User: The most distinctive residue of this site is a serine: in carrier proteins of this family, it is where the phosphopantetheine arm attaches. Here are the two chains.
Target, a phosphopantetheine-binding protein from Streptomycetaceae: MDATPSSTPDPTAPGADGGPAGSREETLCALFAEVLGVPHVGPHDDFFALGGHSLSAIRLLVRIRGVLGAEPPIKDVFEHPTPAALARRLGAEAGEGDRRAALTPMARPERPCGM
Starting binder, a minibinder of 91 residues: PLFDFEKYPHFFMLLWVVDSNGKETFLPIDSKKYNKKEVFKGLRRLIRLVDEDKNAEPYVFIQAGGERFLMNLTKKQFKEFIKELKKKLNQ

In silico complex, binder last:
Amino acid sequence: MDATPSSTPDPTAPGADGGPAGSREETLCALFAEVLGVPHVGPHDDFFALGGHSLSAIRLLVRIRGVLGAEPPIKDVFEHPTPAALARRLGAEAGEGDRRAALTPMARPERPCGM
Amino acid sequence: PLFDFEKYPHFFMLLWVVDSNGKETFLPIDSKKYNKKEVFKGLRRLIRLVDEDKNAEPYVFIQAGGERFLMNLTKKQFKEFIKELKKKLNQ
């Protein structure tokens, strides 16, 4: 049993997956650390448990927009407060190059009958 | 009351409104360090946004006592919450 490299608790998914979600996760770890003023943030570290609050969450949103090009609603940060969870949320919501998210402009989902 | 300000005298709070175009307008409040005049101005702006847009969606996030509260409020509840918050901030 290779000793887990001392600080890696998830031996199967160290972010070497090469997928966009892994890259978003690594970027979010860095953005969390930047906004919180801490040297390191792991993919399962909770933004608010590390000292994040309302104003820093807004700053995080601005950084996500600028670095990842995503525009999540701020409630996503509150509901998915770890880099891993938020990265998955951004992948599902943004549908980067994926038709699954753009099938219906949500502005028009009226009741089809009875109108 | 929508939030127990006596149980949680210190809080970080974000109030915000999402308009019908998805645009978010934020008002962050730190109970320990805030400008009362600017906060009340921001509260009036948020009330105006919900009054002017029938599809506006108001929200409140509160971090207090190691707990987190996220509330998607009706416009009536949001105005009621702001009334309670103003009482707290005027103490």
That serine is S54 of the target. What surrounds it, and how far can we trust what we say about it?

Reply: Around S54 the target offers a greasy surface, made of F48, L55, I58, L61, I74 and F78, with charged residues D46, K75 and E79 toward its edges. The binder lays four strands over it. As for trust, all the structures and binding results we discuss come out of a model, and none has been measured. Whether any of these designs really binds is unknown.

User: Start with E24->P, on strand 2 of the binder. In the starting design, which is our first reference, E24 packs against the target's P73, and its side chain hydrogen-bonds to the backbone of I74. In which direction does the mutation push predicted binding?

Reply: Downward, and by a large margin. The model no longer settles on a clear way for the two chains to dock, so there are no new contacts to compare. A likely reason is that proline has no polar side-chain group to replace glutamate's hydrogen bond. The reference stays as it was.

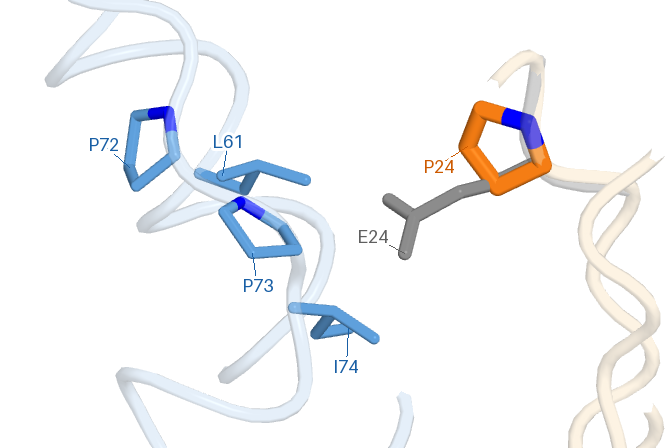
Close-up of E24->P, with the old side chain in gray, the new one in orange and target residues L61, P72, P73 and I74 in blue. These views use one predicted model apiece and draw its polar contacts as dashes; the text goes by what most predictions agree on, which may be fewer bonds.

User: Next is Y59->D, on strand 3. Y59 lies against the target's K75. Suppose someone swapped in the aspartate. Would that be a predicted upgrade for binding?

Reply: No, a downgrade, though not among the most severe kind. The result is instructive because D59 does form a salt bridge with K75, the pairing one would hope for from opposite charges. Presumably that doesn't make up for the broad aromatic surface that tyrosine lays against the lysine. Y59 stays in the reference.

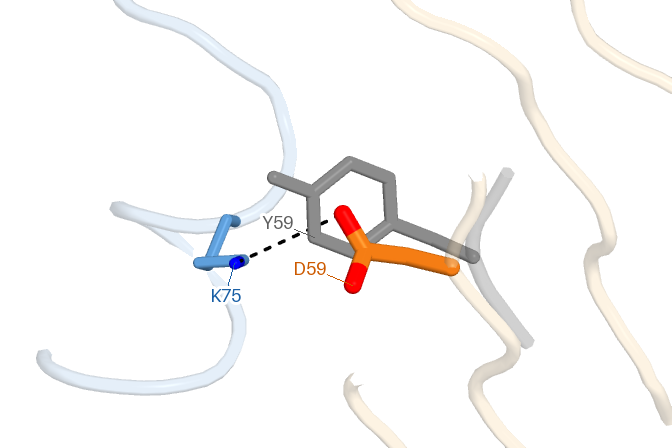
Close-up of Y59->D beside target residue K75.

User: Now F12->Y, on strand 1, where F12 packs against the target's H53. With this mutation, would the binder be expected to hold the target more firmly?

Reply: Yes, more firmly, by a clear but not dramatic step. Y12 still packs against H53, and the binder shifts somewhat in its modelled pose. The listed contacts don't explain the gain, so I would leave the cause open. Y12 is carried forward, and the design that has it becomes the reference.

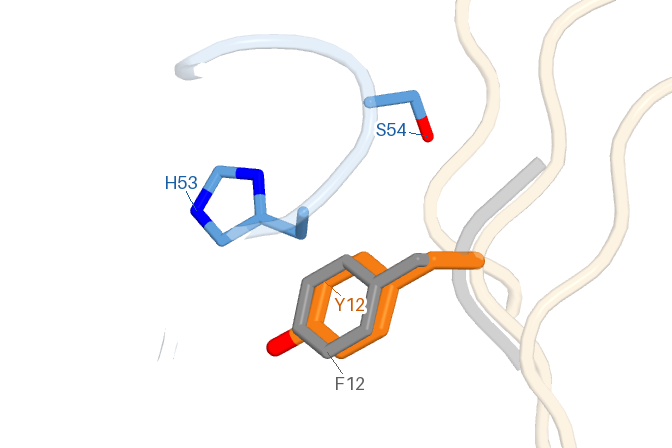
Close-up of F12->Y with target residues H53 and S54.

User: On that new reference, take F61->W, on strand 3. F61 packs between two aromatic residues of the target, F48 and F78. Choose one label for its predicted effect: beneficial, detrimental or neutral.

Reply: Beneficial, again by a clear step. W61 packs on the same two phenylalanines, and the pose shifts once more. Tryptophan's larger aromatic surface probably suits this greasy spot, although the contact list alone shows no new partner. W61 joins Y12 in the reference.

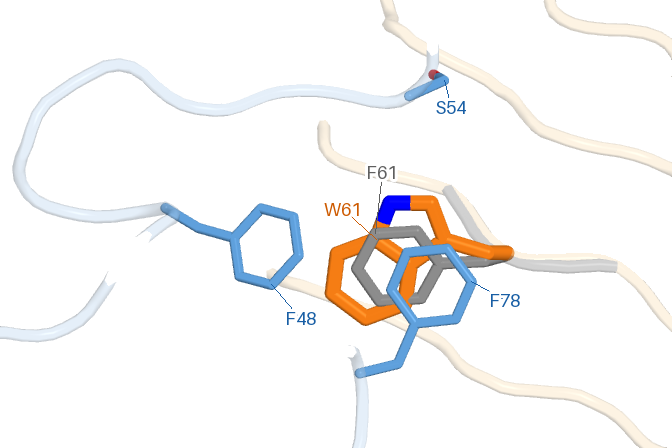
Close-up of F61->W with target residues F48, S54 and F78.

User: Q63 is also on strand 3. It packs on the target's F48, and its side chain hydrogen-bonds to the backbone of G52. In which direction would Q63->D move the prediction?

Reply: Downward, steeply. D63 makes only a slight contact with G52: the hydrogen bond is gone, and so is the packing on F48. Elsewhere, the binder's L70 loses its packing on F78. Aspartate is shorter than glutamine and carries a negative charge, so it is probably a poor stand-in for a longer, neutral side chain. Q63 remains.

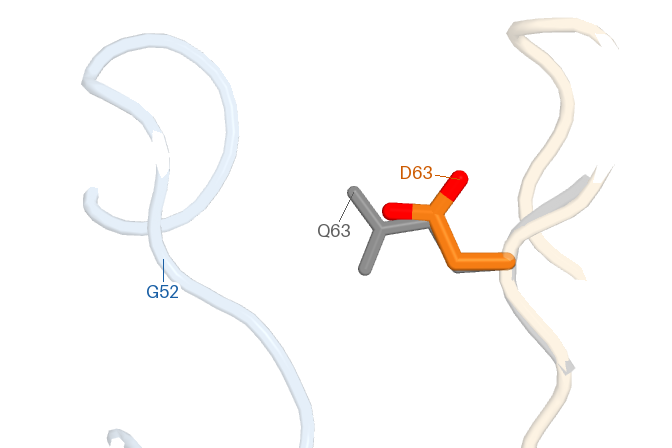
Close-up of Q63->D with target residue G52.

User: Then F26->V, on strand 2. In the reference, F26 fills a greasy patch formed by the target's I58, L61 and I74. Suppose valine took its place. Would the model call that an upgrade?

Reply: No, a large downgrade. V26 reaches only I74, and the pose shifts around it. The binder's P28 moves its packing from I58 to L55, L14 loses I74, and L70 loses F78. Valine is greasy too, but it is likely too small to cover the patch. The reference keeps F26.

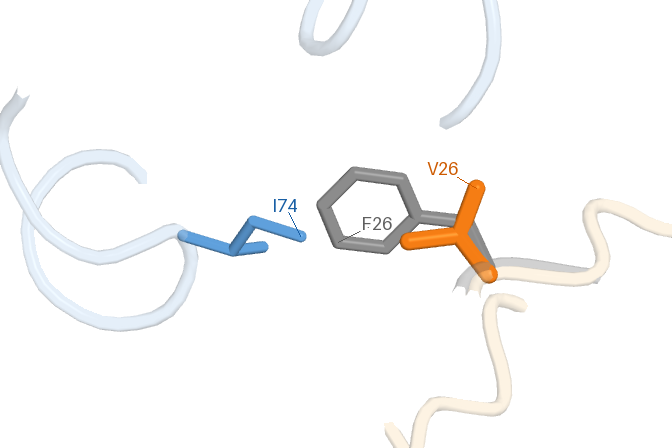
Close-up of F26->V with target residue I74.

User: Perhaps a larger greasy side chain does the job. Had the design carried F26->L instead, replacing the same contacts with I58, L61 and I74, would it be predicted to hold on more firmly?

Reply: No, much less firmly. L26 keeps I58 and I74 but loses L61. The pose shifts again, and again L14 gives up I74 and L70 gives up F78. Taken with valine, this suggests that the patch wants phenylalanine's size or its flat ring, not just any greasy group. F26 stays.

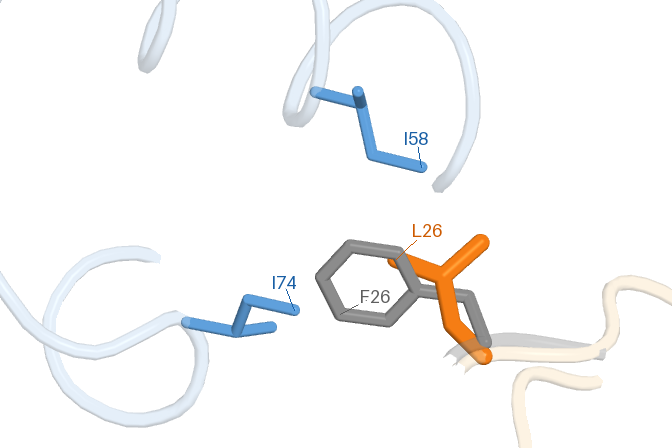
Close-up of F26->L with target residues I58 and I74.

User: Back to position 63, this time with no charge involved: Q63->A. The glutamine still packs on F48 and bonds to the backbone of G52. Beneficial, detrimental or neutral, by prediction?

Reply: Detrimental, and strongly so. The model finds no docking it can commit to, so the new contacts can't be read. Alanine's side chain is small and can't form a hydrogen bond, which probably leaves G52 unanswered. So removing the charge that aspartate had is not enough to rescue this position. The reference is unchanged.

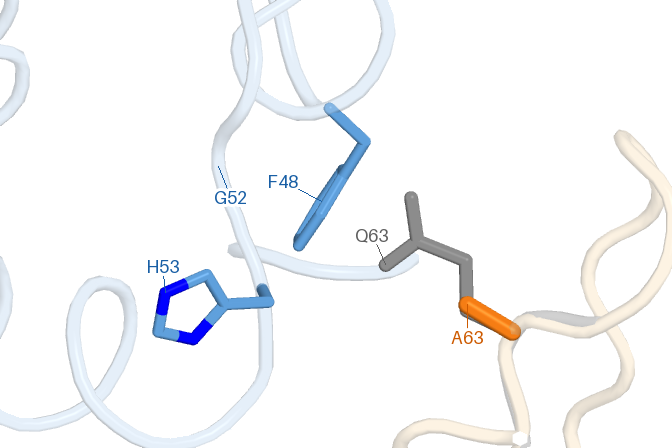
Close-up of Q63->A with target residues F48, G52 and H53.

User: R68, on strand 4, forms a salt bridge with the target's D46 and also packs on F48. The mutation is R68->Q. Which way does predicted binding go?

Reply: Down, by a wide margin, and once more without a docked arrangement clear enough to interpret. Glutamine is polar but uncharged, so it can't form a salt bridge with D46. That loss is the likeliest reason. R68 is retained.

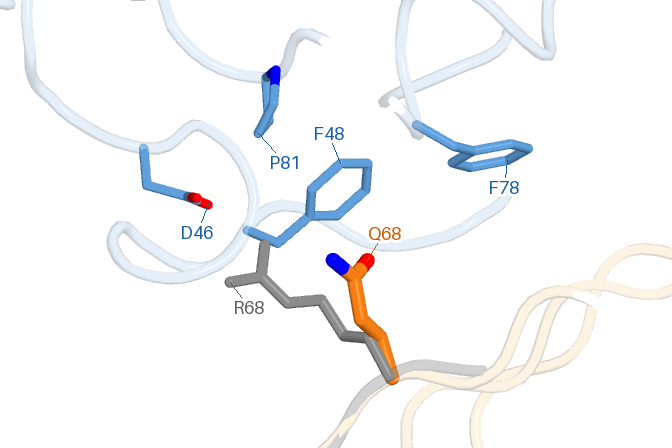
Close-up of R68->Q with target residues D46, F48, F78 and P81.

User: Return to strand 1 with Y12->N. The tyrosine in the reference packs on H53, right beside S54. Would swapping in asparagine be a predicted upgrade?

Reply: Yes, and a large one. N12 gives up the packing on H53, but its side chain now forms hydrogen bonds with S54, to both its backbone and its side chain. A small polar group probably suits this polar serine better than a bulky ring does. N12 replaces Y12, and the reference now carries N12 and W61.

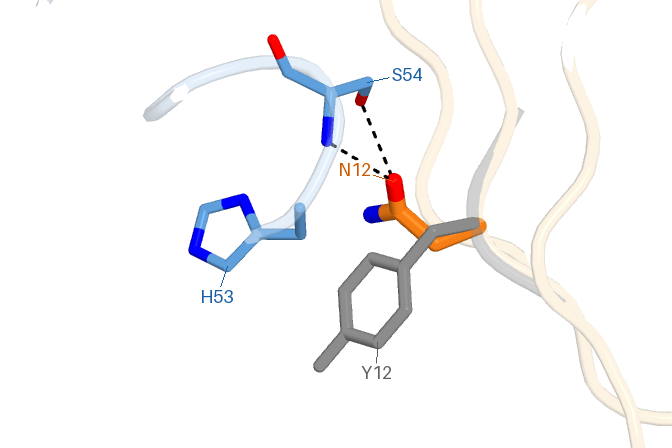
Close-up of Y12->N with target residues H53 and S54.

User: In this reference, W61 touches more of the target than before: F48, H53, S54 and F78. With W61->I, would the binder be expected to grip as firmly?

Reply: No, far less firmly. I61 keeps only F78. The damage spreads, too: W16 and L70 both lose their packing on F78, and Y59 loses K75. Isoleucine is greasy but smaller and not aromatic, so it probably can't span the surface that tryptophan covers. W61 stays.

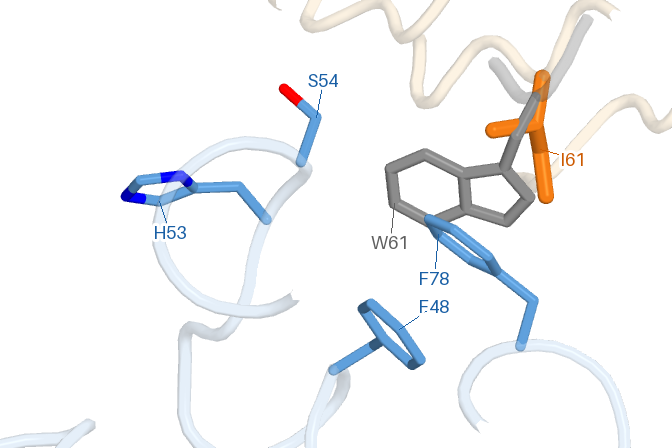
Close-up of W61->I with target residues F48, H53, S54 and F78.

User: Position 59 again, with a gentler mutation: Y59->F, which removes only the hydroxyl. The tyrosine packs on K75. Which label fits the prediction: beneficial, detrimental or neutral?

Reply: Neutral. F59 packs on K75 just as the tyrosine does. The hydroxyl seems to contribute little here, which fits the idea that the aromatic ring is what counts. With no gain to carry forward, the reference keeps Y59.

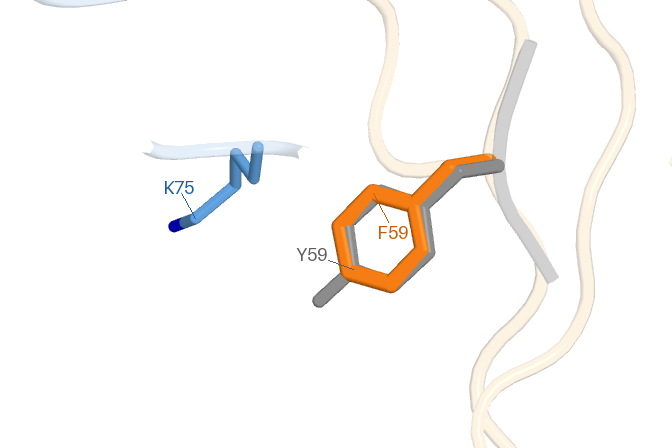
Close-up of Y59->F with target residue K75.

User: M13, on strand 1, is a different case. Its backbone hydrogen-bonds to S54, while its side chain has no listed contact with the target. In which direction does M13->Y push the prediction?

Reply: Downward, to a moderate degree. The backbone hydrogen bond to S54 is still there, so the contacts don't explain the loss. The model simply disfavors tyrosine here, and M13 remains.

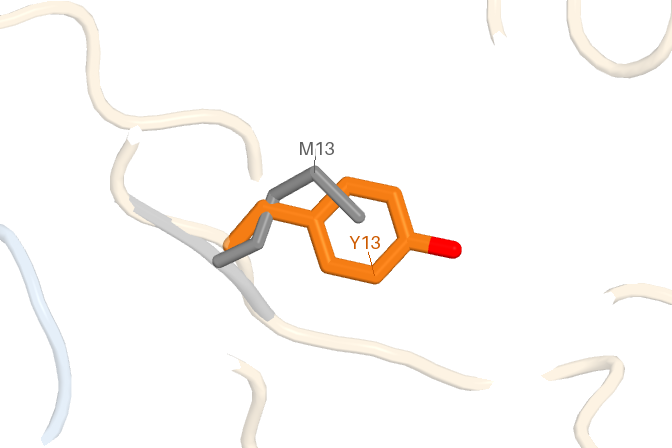
Close-up of M13->Y, where no target residue is close enough to be drawn.

User: What about a still larger ring at position 59? Suppose Y59->W were made, again over K75. Would that improve predicted binding?

Reply: No, it's more of a wash. W59 packs on K75 as well, and the extra ring area brings no visible benefit. Tyrosine, phenylalanine and tryptophan look interchangeable here. The reference doesn't change.

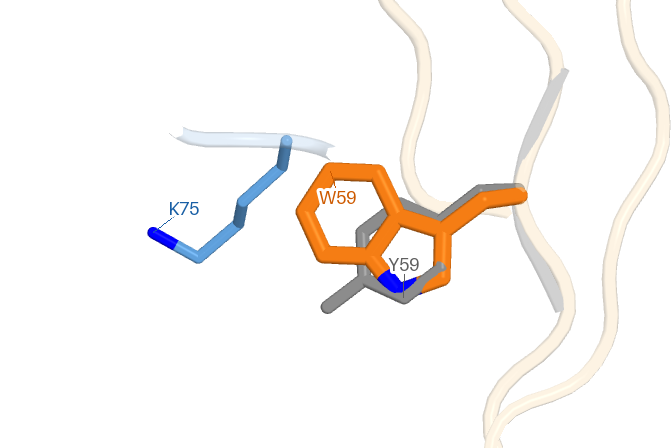
Close-up of Y59->W with target residue K75.

User: And M13->L, which puts a greasy side chain of similar size where only the backbone bonds to S54? Would the binder be predicted to hold on more firmly?

Reply: About as firmly as before. The backbone hydrogen bond to S54 is kept, and no other contact changes. Since neither side chain has a listed contact with the target, a small effect is unsurprising. M13 stays.

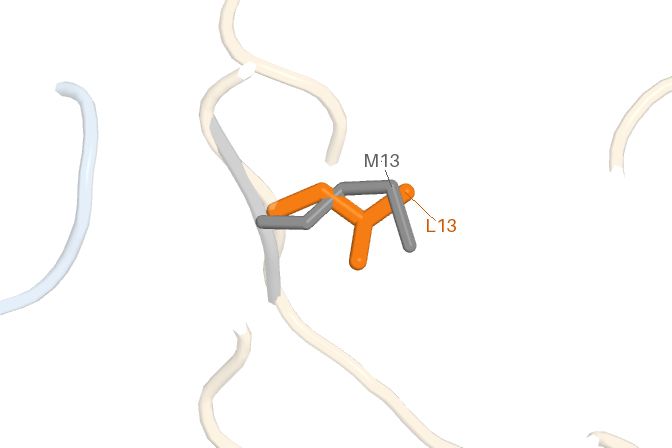
Close-up of M13->L, where no target residue is close enough to be drawn.

User: Consider P28->L, on strand 2. The proline packs on the target's L55 and I58. Is the predicted effect beneficial, detrimental or neutral?

Reply: Detrimental, by a plain margin. L28 packs on S54 and L55 but loses I58, and the pose shifts. Q63 gains packing on H53, yet M13 loses its backbone hydrogen bond to S54, L14 loses I74, and F26 loses L61. Leucine's different shape probably disturbs the neighboring fit more than its greasiness helps. P28 stays in place.

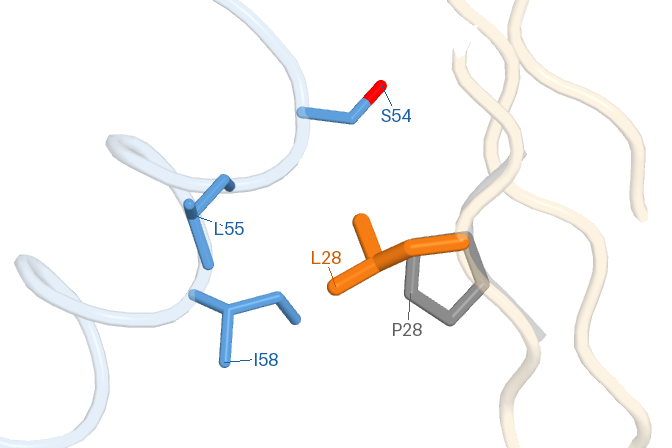
Close-up of P28->L with target residues S54, L55 and I58.

User: So where does the reference end up?

Reply: It differs from the starting design at two positions, with N12 in place of F12 and W61 in place of F61. It is predicted to bind far better than the start, and its modelled interface is well defined.
Final design, the best overall: PLFDFEKYPHFNMLLWVVDSNGKETFLPIDSKKYNKKEVFKGLRRLIRLVDEDKNAEPYVWIQAGGERFLMNLTKKQFKEFIKELKKKLNQ

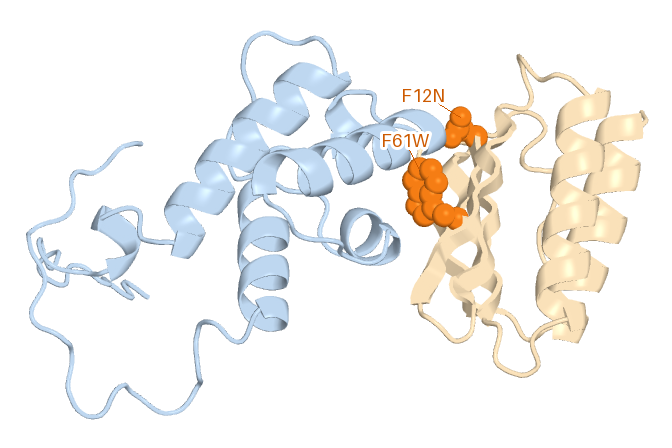
The whole final complex, with the target in pale blue, the binder in pale orange and the side chains that differ from the start as orange spheres.

User: What does this target want from a binder, then?

Reply: The predictions favor a greasy, aromatic center framed by a few exact polar contacts. At 61, a wide aromatic side chain does best against F48 and F78: tryptophan beats phenylalanine, and isoleucine fails badly. At 26, phenylalanine fills the patch of I58, L61 and I74, and trimming it to leucine or valine is costly. At 28, proline is favored over leucine.

The polar positions are just as demanding. Beside S54, position 12 favors asparagine, which can hydrogen-bond to the serine. Position 63 wants glutamine for the backbone of G52, position 68 wants arginine for D46, and position 24 favors glutamate over proline near I74. Each of those last two rests on a single substitution.

Some positions are more forgiving. Any of the three aromatics tried serves at 59 over K75, while aspartate is worse despite its salt bridge. At 13, methionine and leucine are equivalent but tyrosine is disfavored, for reasons the contacts don't show. L14, W16 and L70 also pack on the target, but they were never varied, so their side-chain preferences remain open.

What to avoid, then, is shrinking the aromatics at the center, removing the polar partners of G52 and D46, or assuming that a new salt bridge must pay for the packing it replaces.